Biochemist: How does a minibinder grip greasy helices bordered by exposed backbone and an arginine? That is the problem posed by this LysR-family helix-turn-helix regulatory protein from Actinomycetes.

The target sequence is MNERELQAFVSVAQHGRMDLAARSLGYSQPAVSYQIKCLEQTLGTRLFARNSNGAVLTRAGRLMLPSAQAVLVLMAGIKTSTTVNVPVAA

The starting binder is DDEDEVEVNISKEDAKELKKFIDILKKNGTLSKKELEELAKVVDKIDYSGKMKLTAKDMKLFFGLIIAGKFYKDNPNSVEKYNQIFKFVLQ

Backbone model:
Amino acid sequence: MNERELQAFVSVAQHGRMDLAARSLGYSQPAVSYQIKCLEQTLGTRLFARNSNGAVLTRAGRLMLPSAQAVLVLMAGIKTSTTVNVPVAA
Amino acid sequence: DDEDEVEVNISKEDAKELKKFIDILKKNGTLSKKELEELAKVVDKIDYSGKMKLTAKDMKLFFGLIIAGKFYKDNPNSVEKYNQIFKFVLQ
Repeated sequence: MNERELQAFVSVAQHGRMDLAARSLGYSQPAVSYQIKCLEQTLGTRLFARNSNGAVLTRAGRLMLPSAQAVLVLMAGIKTSTTVNVPVAA
Repeated sequence: DDEDEVEVNISKEDAKELKKFIDILKKNGTLSKKELEELAKVVDKIDYSGKMKLTAKDMKLFFGLIIAGKFYKDNPNSVEKYNQIFKFVLQ
């Protein structure tokens, strides 16, 4: 399990569609799907319902989302543009 | 709904090990550096061959522990960050 897999999971959960999440992350849709499959294998449970048209969270997915978001905030926040978080210089 | 159980593929032995960390978090609110190191070892060697059911409440902590253990292996110098994750999940 890695940050890329958590980013894929959170992005799909937030956008509600795998294609939109893939665009947002700059990955192909198959790459996003693969990352989620790897994450599900690591956690031993499905995080999204089988219907591919929209990414609907399972109960396990809804329970995991807060943990995944918290980790991404703490680990990946430094990779986000700093212009939003730049202290007021003036 | 609130107390509905969620099934996860994990051995009984590994689930029992992870429940020890759940109990520590429920009692203390945090894990020590040593406990995080032990957690990372347990998570690294999880056997996904079994089946376990956990309550929704315990499943949140279970996910938090697995994720933290996986990331701690590569980022061992951030004990306070992992405890912030656990505090958020515990609410």

Structural biologist: It needs side chains that fit the nonpolar surface, and partners for the polar rim. Every structure and outcome here is computed, not measured. Each step edits the baseline, our best binder so far.

Biochemist: Are Asp1Ser, Ile67Val and Ile85Leu likely to make the binder stickier?

Structural biologist: No, likely about the same, so the baseline stays. Ser1 gives up a backbone hydrogen bond to target Arg59. Val67, in the binder's third helix, keeps target Met1 and Val71 but leaves Leu6, Met64 and Ser67. Leu85, in its fourth, leaves target Ala70. Opposing effects could be cancelling.

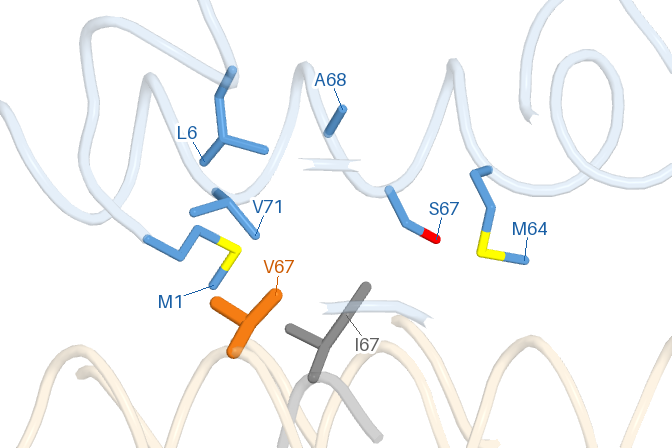
Ile67Val near target Met1 and Val71, with the old side chain gray, the new one orange and target residues blue. Dashes in these pictures mark polar contacts in a single prediction; the discussion ignores those that don't recur across predictions.

Biochemist: How does predicted affinity respond to Asp4Glu, Val6Phe and Tyr48Lys?

Structural biologist: It rises, and all are kept. The longer Glu4 forms a salt bridge with target Arg59. On the binder's first strand, Phe6 extends beyond that arginine to target Ala60 and Leu63. Loop residue Lys48 loses tyrosine's hydrogen bond to the target Thr42 backbone but reaches Gln41. The credit can't be divided.

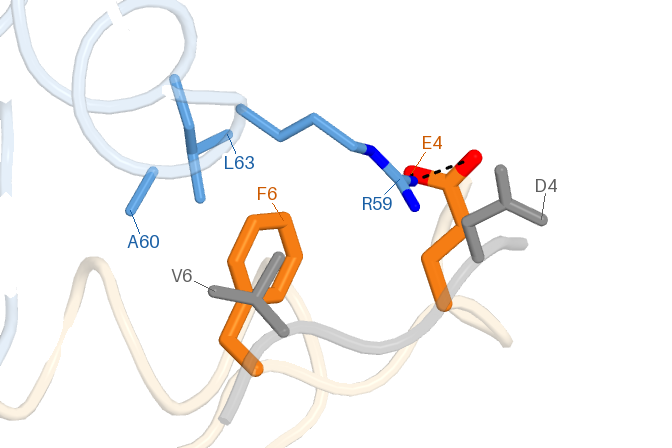
Val6Phe and Asp4Glu with target Arg59, Ala60 and Leu63.

Biochemist: Does the variant with Glu7Asn, Met59Ile and Tyr82Met gain or lose affinity?

Structural biologist: It is predicted to lose, and we drop it. Asn7 lacks glutamate's backbone hydrogen bond to target Thr45. Methionine lay against target Thr45 and Leu63, whereas branched Ile59 only grazes Leu63. Binder position 82 makes no lasting contact either way.

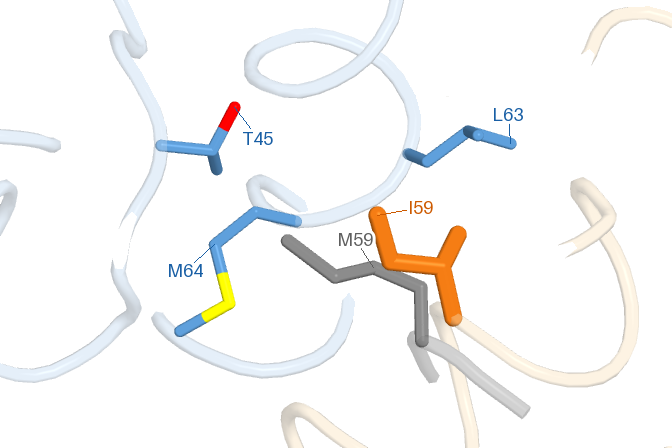
Met59Ile with target Thr45, Leu63 and Met64.

Biochemist: Is binding better after Glu4Tyr, Val8His and Phe63Tyr?

Structural biologist: It's predicted to be far worse, so the baseline stands. The binder can't be placed reliably, leaving only the old contacts to read. Glu4 paired with target Arg59, Val8 touched Gly44, and Phe63 sat against Leu43 and Met64. Losing the charge or burying a hydroxyl might each hurt.

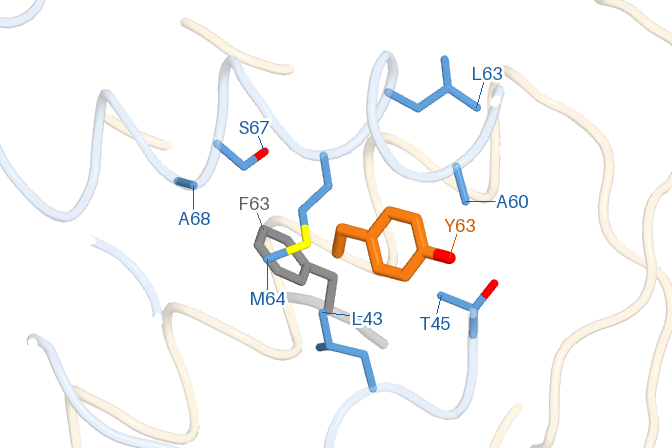
Phe63Tyr with target Leu43, Met64 and their neighbours.

Biochemist: Is Lys60Met likely to make it stickier?

Structural biologist: No, likely less sticky, and it is set aside. Lysine's carbon chain rested on target Leu63. Methionine merely brushes Leu63 and Ser67, and the binder's Met59 also loses that leucine. A greasier residue apparently needn't fit better.

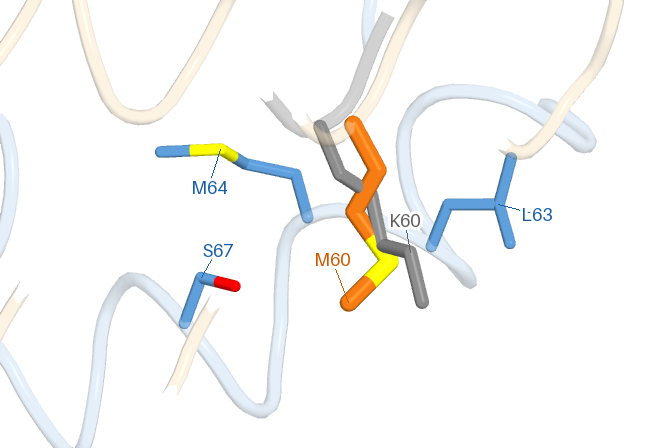
Lys60Met with target Leu63, Met64 and Ser67.

Biochemist: What does Met59His do to predicted affinity?

Structural biologist: It falls, so methionine stays. Histidine trades target Thr45 and Leu63 for Ala60. As with isoleucine, I infer that it can't follow the surface as a flexible, unbranched chain does.

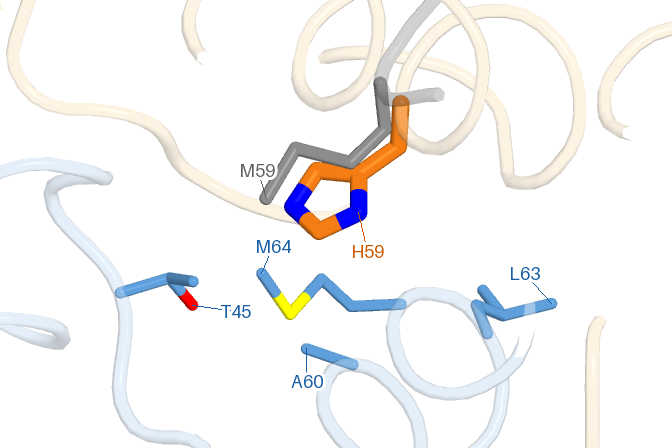
Met59His with target Thr45, Ala60 and Leu63.

Biochemist: Does Phe63Trp gain or lose against the baseline?

Structural biologist: It loses heavily in predicted affinity and is discarded. No trustworthy arrangement of the complex emerges. The space by target Leu43 and Met64 probably can't take a larger ring, which would fit the tyrosine variant too.

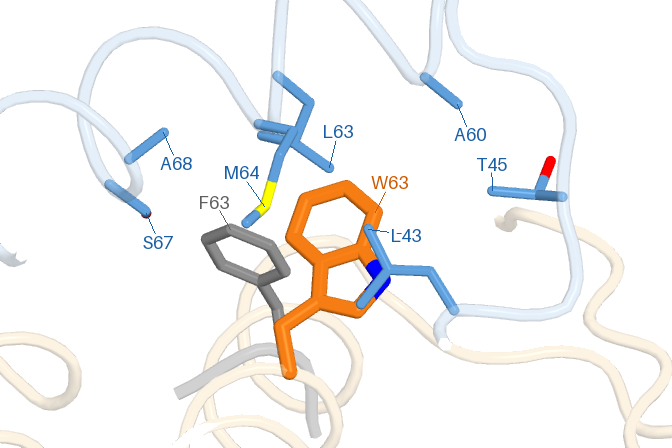
Phe63Trp with target Leu43, Met64 and surrounding residues.

Biochemist: Is binding better after Ile67Val alone?

Structural biologist: Far better in the prediction, and it becomes the baseline. Valine keeps target Met1 and Val71 and releases Leu6, while binder Tyr82 gains target Met75. Trimming a carbon may ease crowding, though the contacts hardly explain so large a gain. In the first step, the accompanying edits or different background may have masked it.

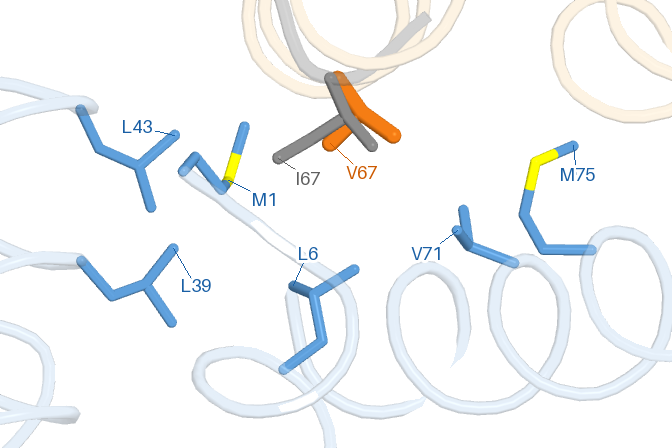
Ile67Val with target Met1, Leu6 and Val71.

Biochemist: Are Lys70Leu, Ser78Tyr and Lys81Leu likely to make it stickier?

Structural biologist: No, likely much less sticky, and none is kept. The binder's position becomes uncertain. Lys70 had touched target Met1 and Thr42, while Ser78 and Lys81 met target Ile78. These may be partly exposed sites that suit polar tips, but I can't single out a culprit.

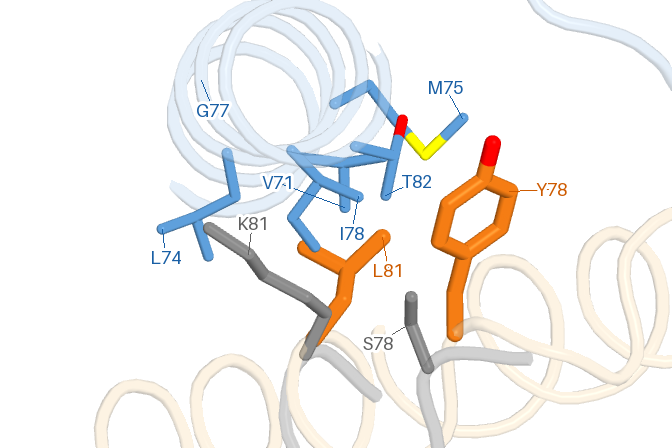
Lys81Leu and Ser78Tyr near target Leu74, Met75 and Ile78.

Biochemist: Describe the change in predicted affinity with Phe71Ile and Ile85Leu.

Structural biologist: It falls, leaving the baseline in place. Ile71 keeps target Met75 and gains Met1, but loses Asn2 and Leu6. Leu85 still meets target Val71 and Leu74. I suspect the missing ring's reach, though neither edit is isolated.

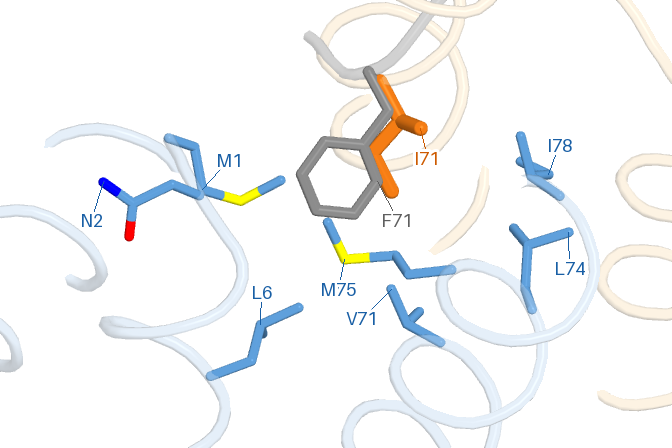
Phe71Ile with target Met1, Asn2, Leu6 and Met75.

Biochemist: Is affinity gained or lost with Lys60Arg and Phe62Tyr?

Structural biologist: A gain is predicted, and both carry forward. Arg60 preserves the contact with target Leu63. Phenylalanine only skimmed target Leu43, but Tyr62 settles against it and hydrogen-bonds to its backbone. That plausibly helps, even as binder Glu4 loses its salt bridge to target Arg59.

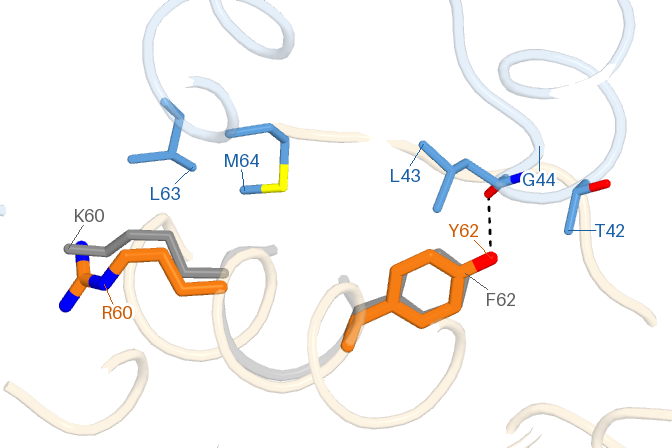
Lys60Arg and Phe62Tyr with target Leu43 and Leu63.

Biochemist: Is binding better after Asp1Ser, Asn9Asp and Ser78Ala?

Structural biologist: Better, yes, as modelled, giving a new baseline. The contacts don't say why. Ser1 has no steady partner, Asp9 retains the backbone-to-backbone hydrogen bond with target Gly44, and Ala78, like serine on this baseline, just brushes target Ile78.

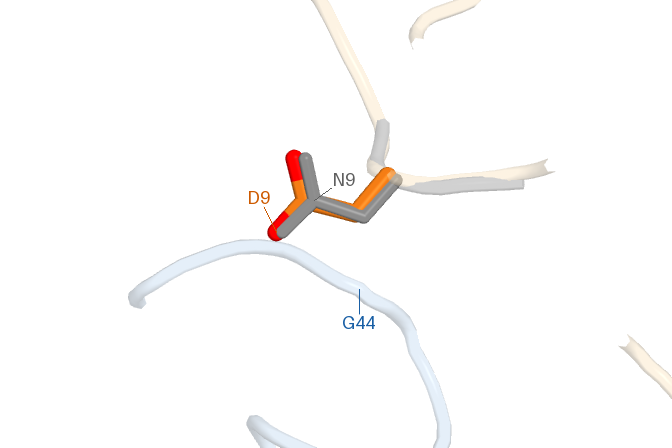
Asn9Asp beside target Gly44.

Biochemist: Would Phe63Leu, Lys70Val and Val89Leu make it stickier?

Structural biologist: No, likely far less sticky, so we pass them over. Leu63 in the binder holds target Leu43 and Met64 but loses Leu6, Ser67 and Ala68, which the ring reaches on this baseline. Val70 loses target Thr42, while Leu89 sits closer to Ser67. An underfilled pocket is a plausible cause.

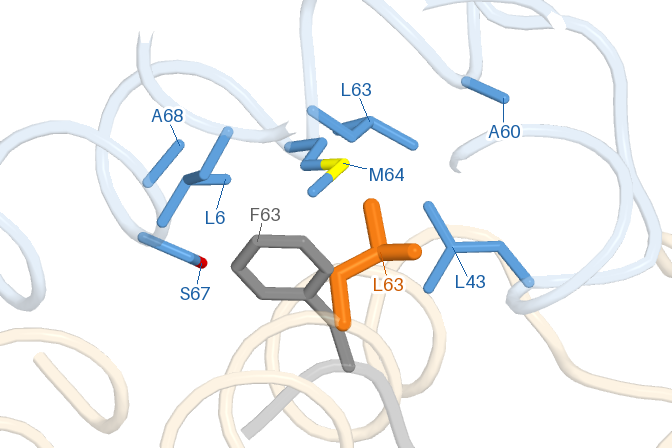
Phe63Leu with target Leu6, Leu43, Met64, Ser67 and Ala68.

Biochemist: Where does predicted affinity go with Val8Asn, Gln84Asn and Ile85Val?

Structural biologist: It falls sharply, and the baseline remains. There is no dependable model of this complex. Val8 had rested on target Thr45, Gln84 on Leu74, and Ile85 on Val71 and Leu74. Making the first polar and shortening the others could weaken both patches.

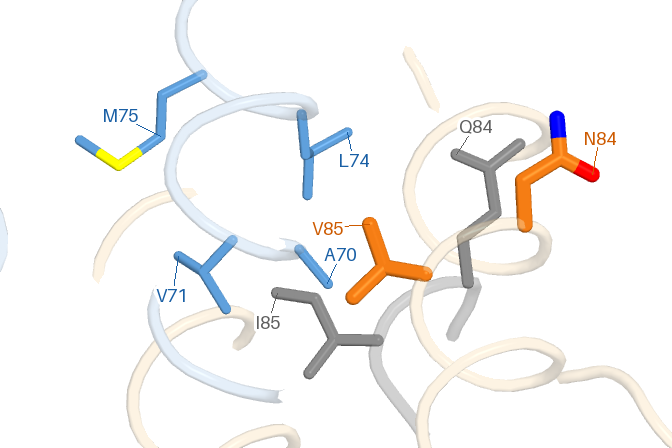
Ile85Val and Gln84Asn near target Val71 and Leu74.

Biochemist: Does Lys81Arg gain or lose?

Structural biologist: Neither, by the prediction, so lysine stays. It grazed target Leu74, Met75 and Ile78, while arginine leans properly on Ile78. This edge seems to accept either positive side chain.

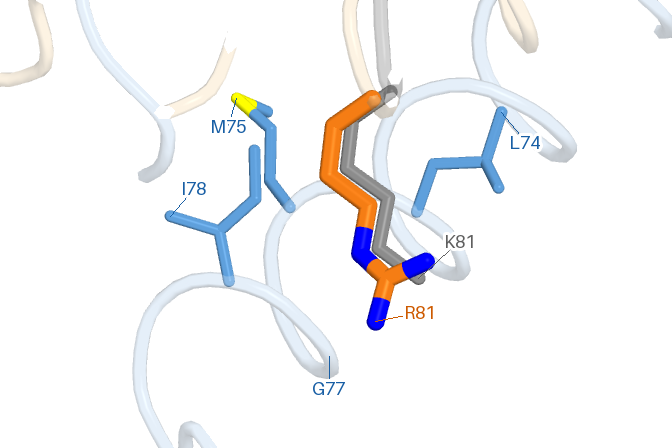
Lys81Arg with target Leu74, Met75 and Ile78.

Biochemist: Is binding better after Glu5Arg?

Structural biologist: Not better; the prediction is about level, and we keep glutamate. Its salt bridge with target Arg59 gives way to a backbone hydrogen bond and a nearby like charge. Perhaps these balance, or the charge pairing contributes little.

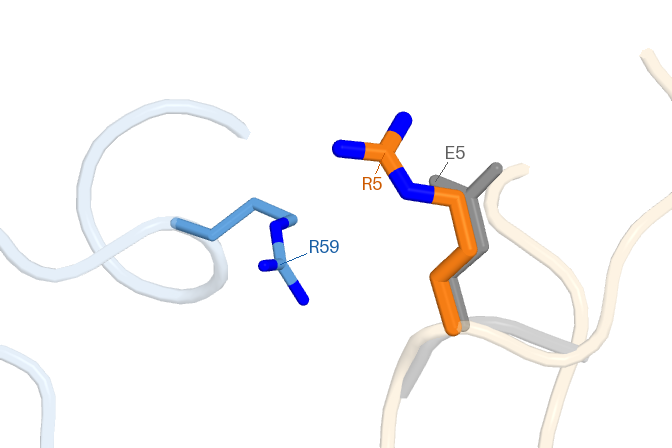
Glu5Arg beside target Arg59.

Biochemist: Which design is best overall?

Structural biologist: The one carrying Asp1Ser, Asp4Glu, Val6Phe, Asn9Asp, Tyr48Lys, Lys60Arg, Phe62Tyr, Ile67Val and Ser78Ala. It is predicted to bind far better than the start, with a confidently modelled interface.

Its sequence is SDEEEFEVDISKEDAKELKKFIDILKKNGTLSKKELEELAKVVDKIDKSGKMKLTAKDMRLYFGLIVAGKFYKDNPNAVEKYNQIFKFVLQ

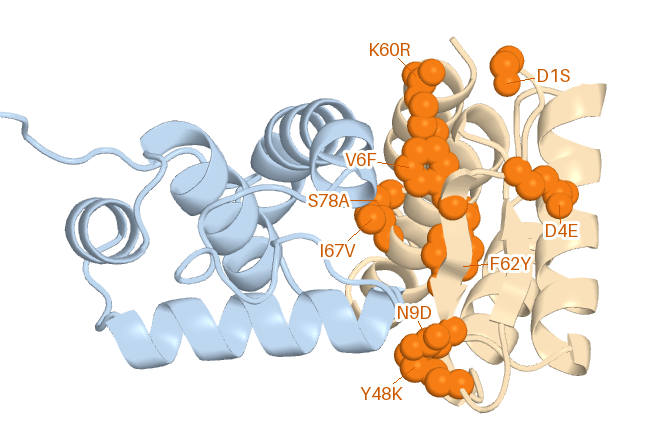
The whole final complex, with the target pale blue, the binder pale orange and changed side chains as orange spheres.

Biochemist: So what does this target want from a binder?

Structural biologist: The predictions favor closely fitted nonpolar side chains on the binder's third helix: Phe63 against target Leu43 and Met64, compact Val67 against Met1 and Val71, and flexible Met59 across Thr45 and Leu63. Beside them, they favor long, positive Lys60 or Arg60 over methionine.

On evidence from grouped edits, they also favor binder Phe6 over target Leu63, Phe71 reaching Leu6, Ile85 on Val71 and Leu74, and Tyr62 bonding to the Leu43 backbone. The binder's strand keeps its hydrogen bonds to target Gly44 and Thr45, whereas the salt bridges to Arg59 look dispensable.

They argue against tryptophan at binder position 63, and less directly against tyrosine or leucine there. They also disfavor histidine at 59, the bulkier isoleucine at 67, and the combinations that replace Lys70 or Val8. Fit appears to matter more than added grease.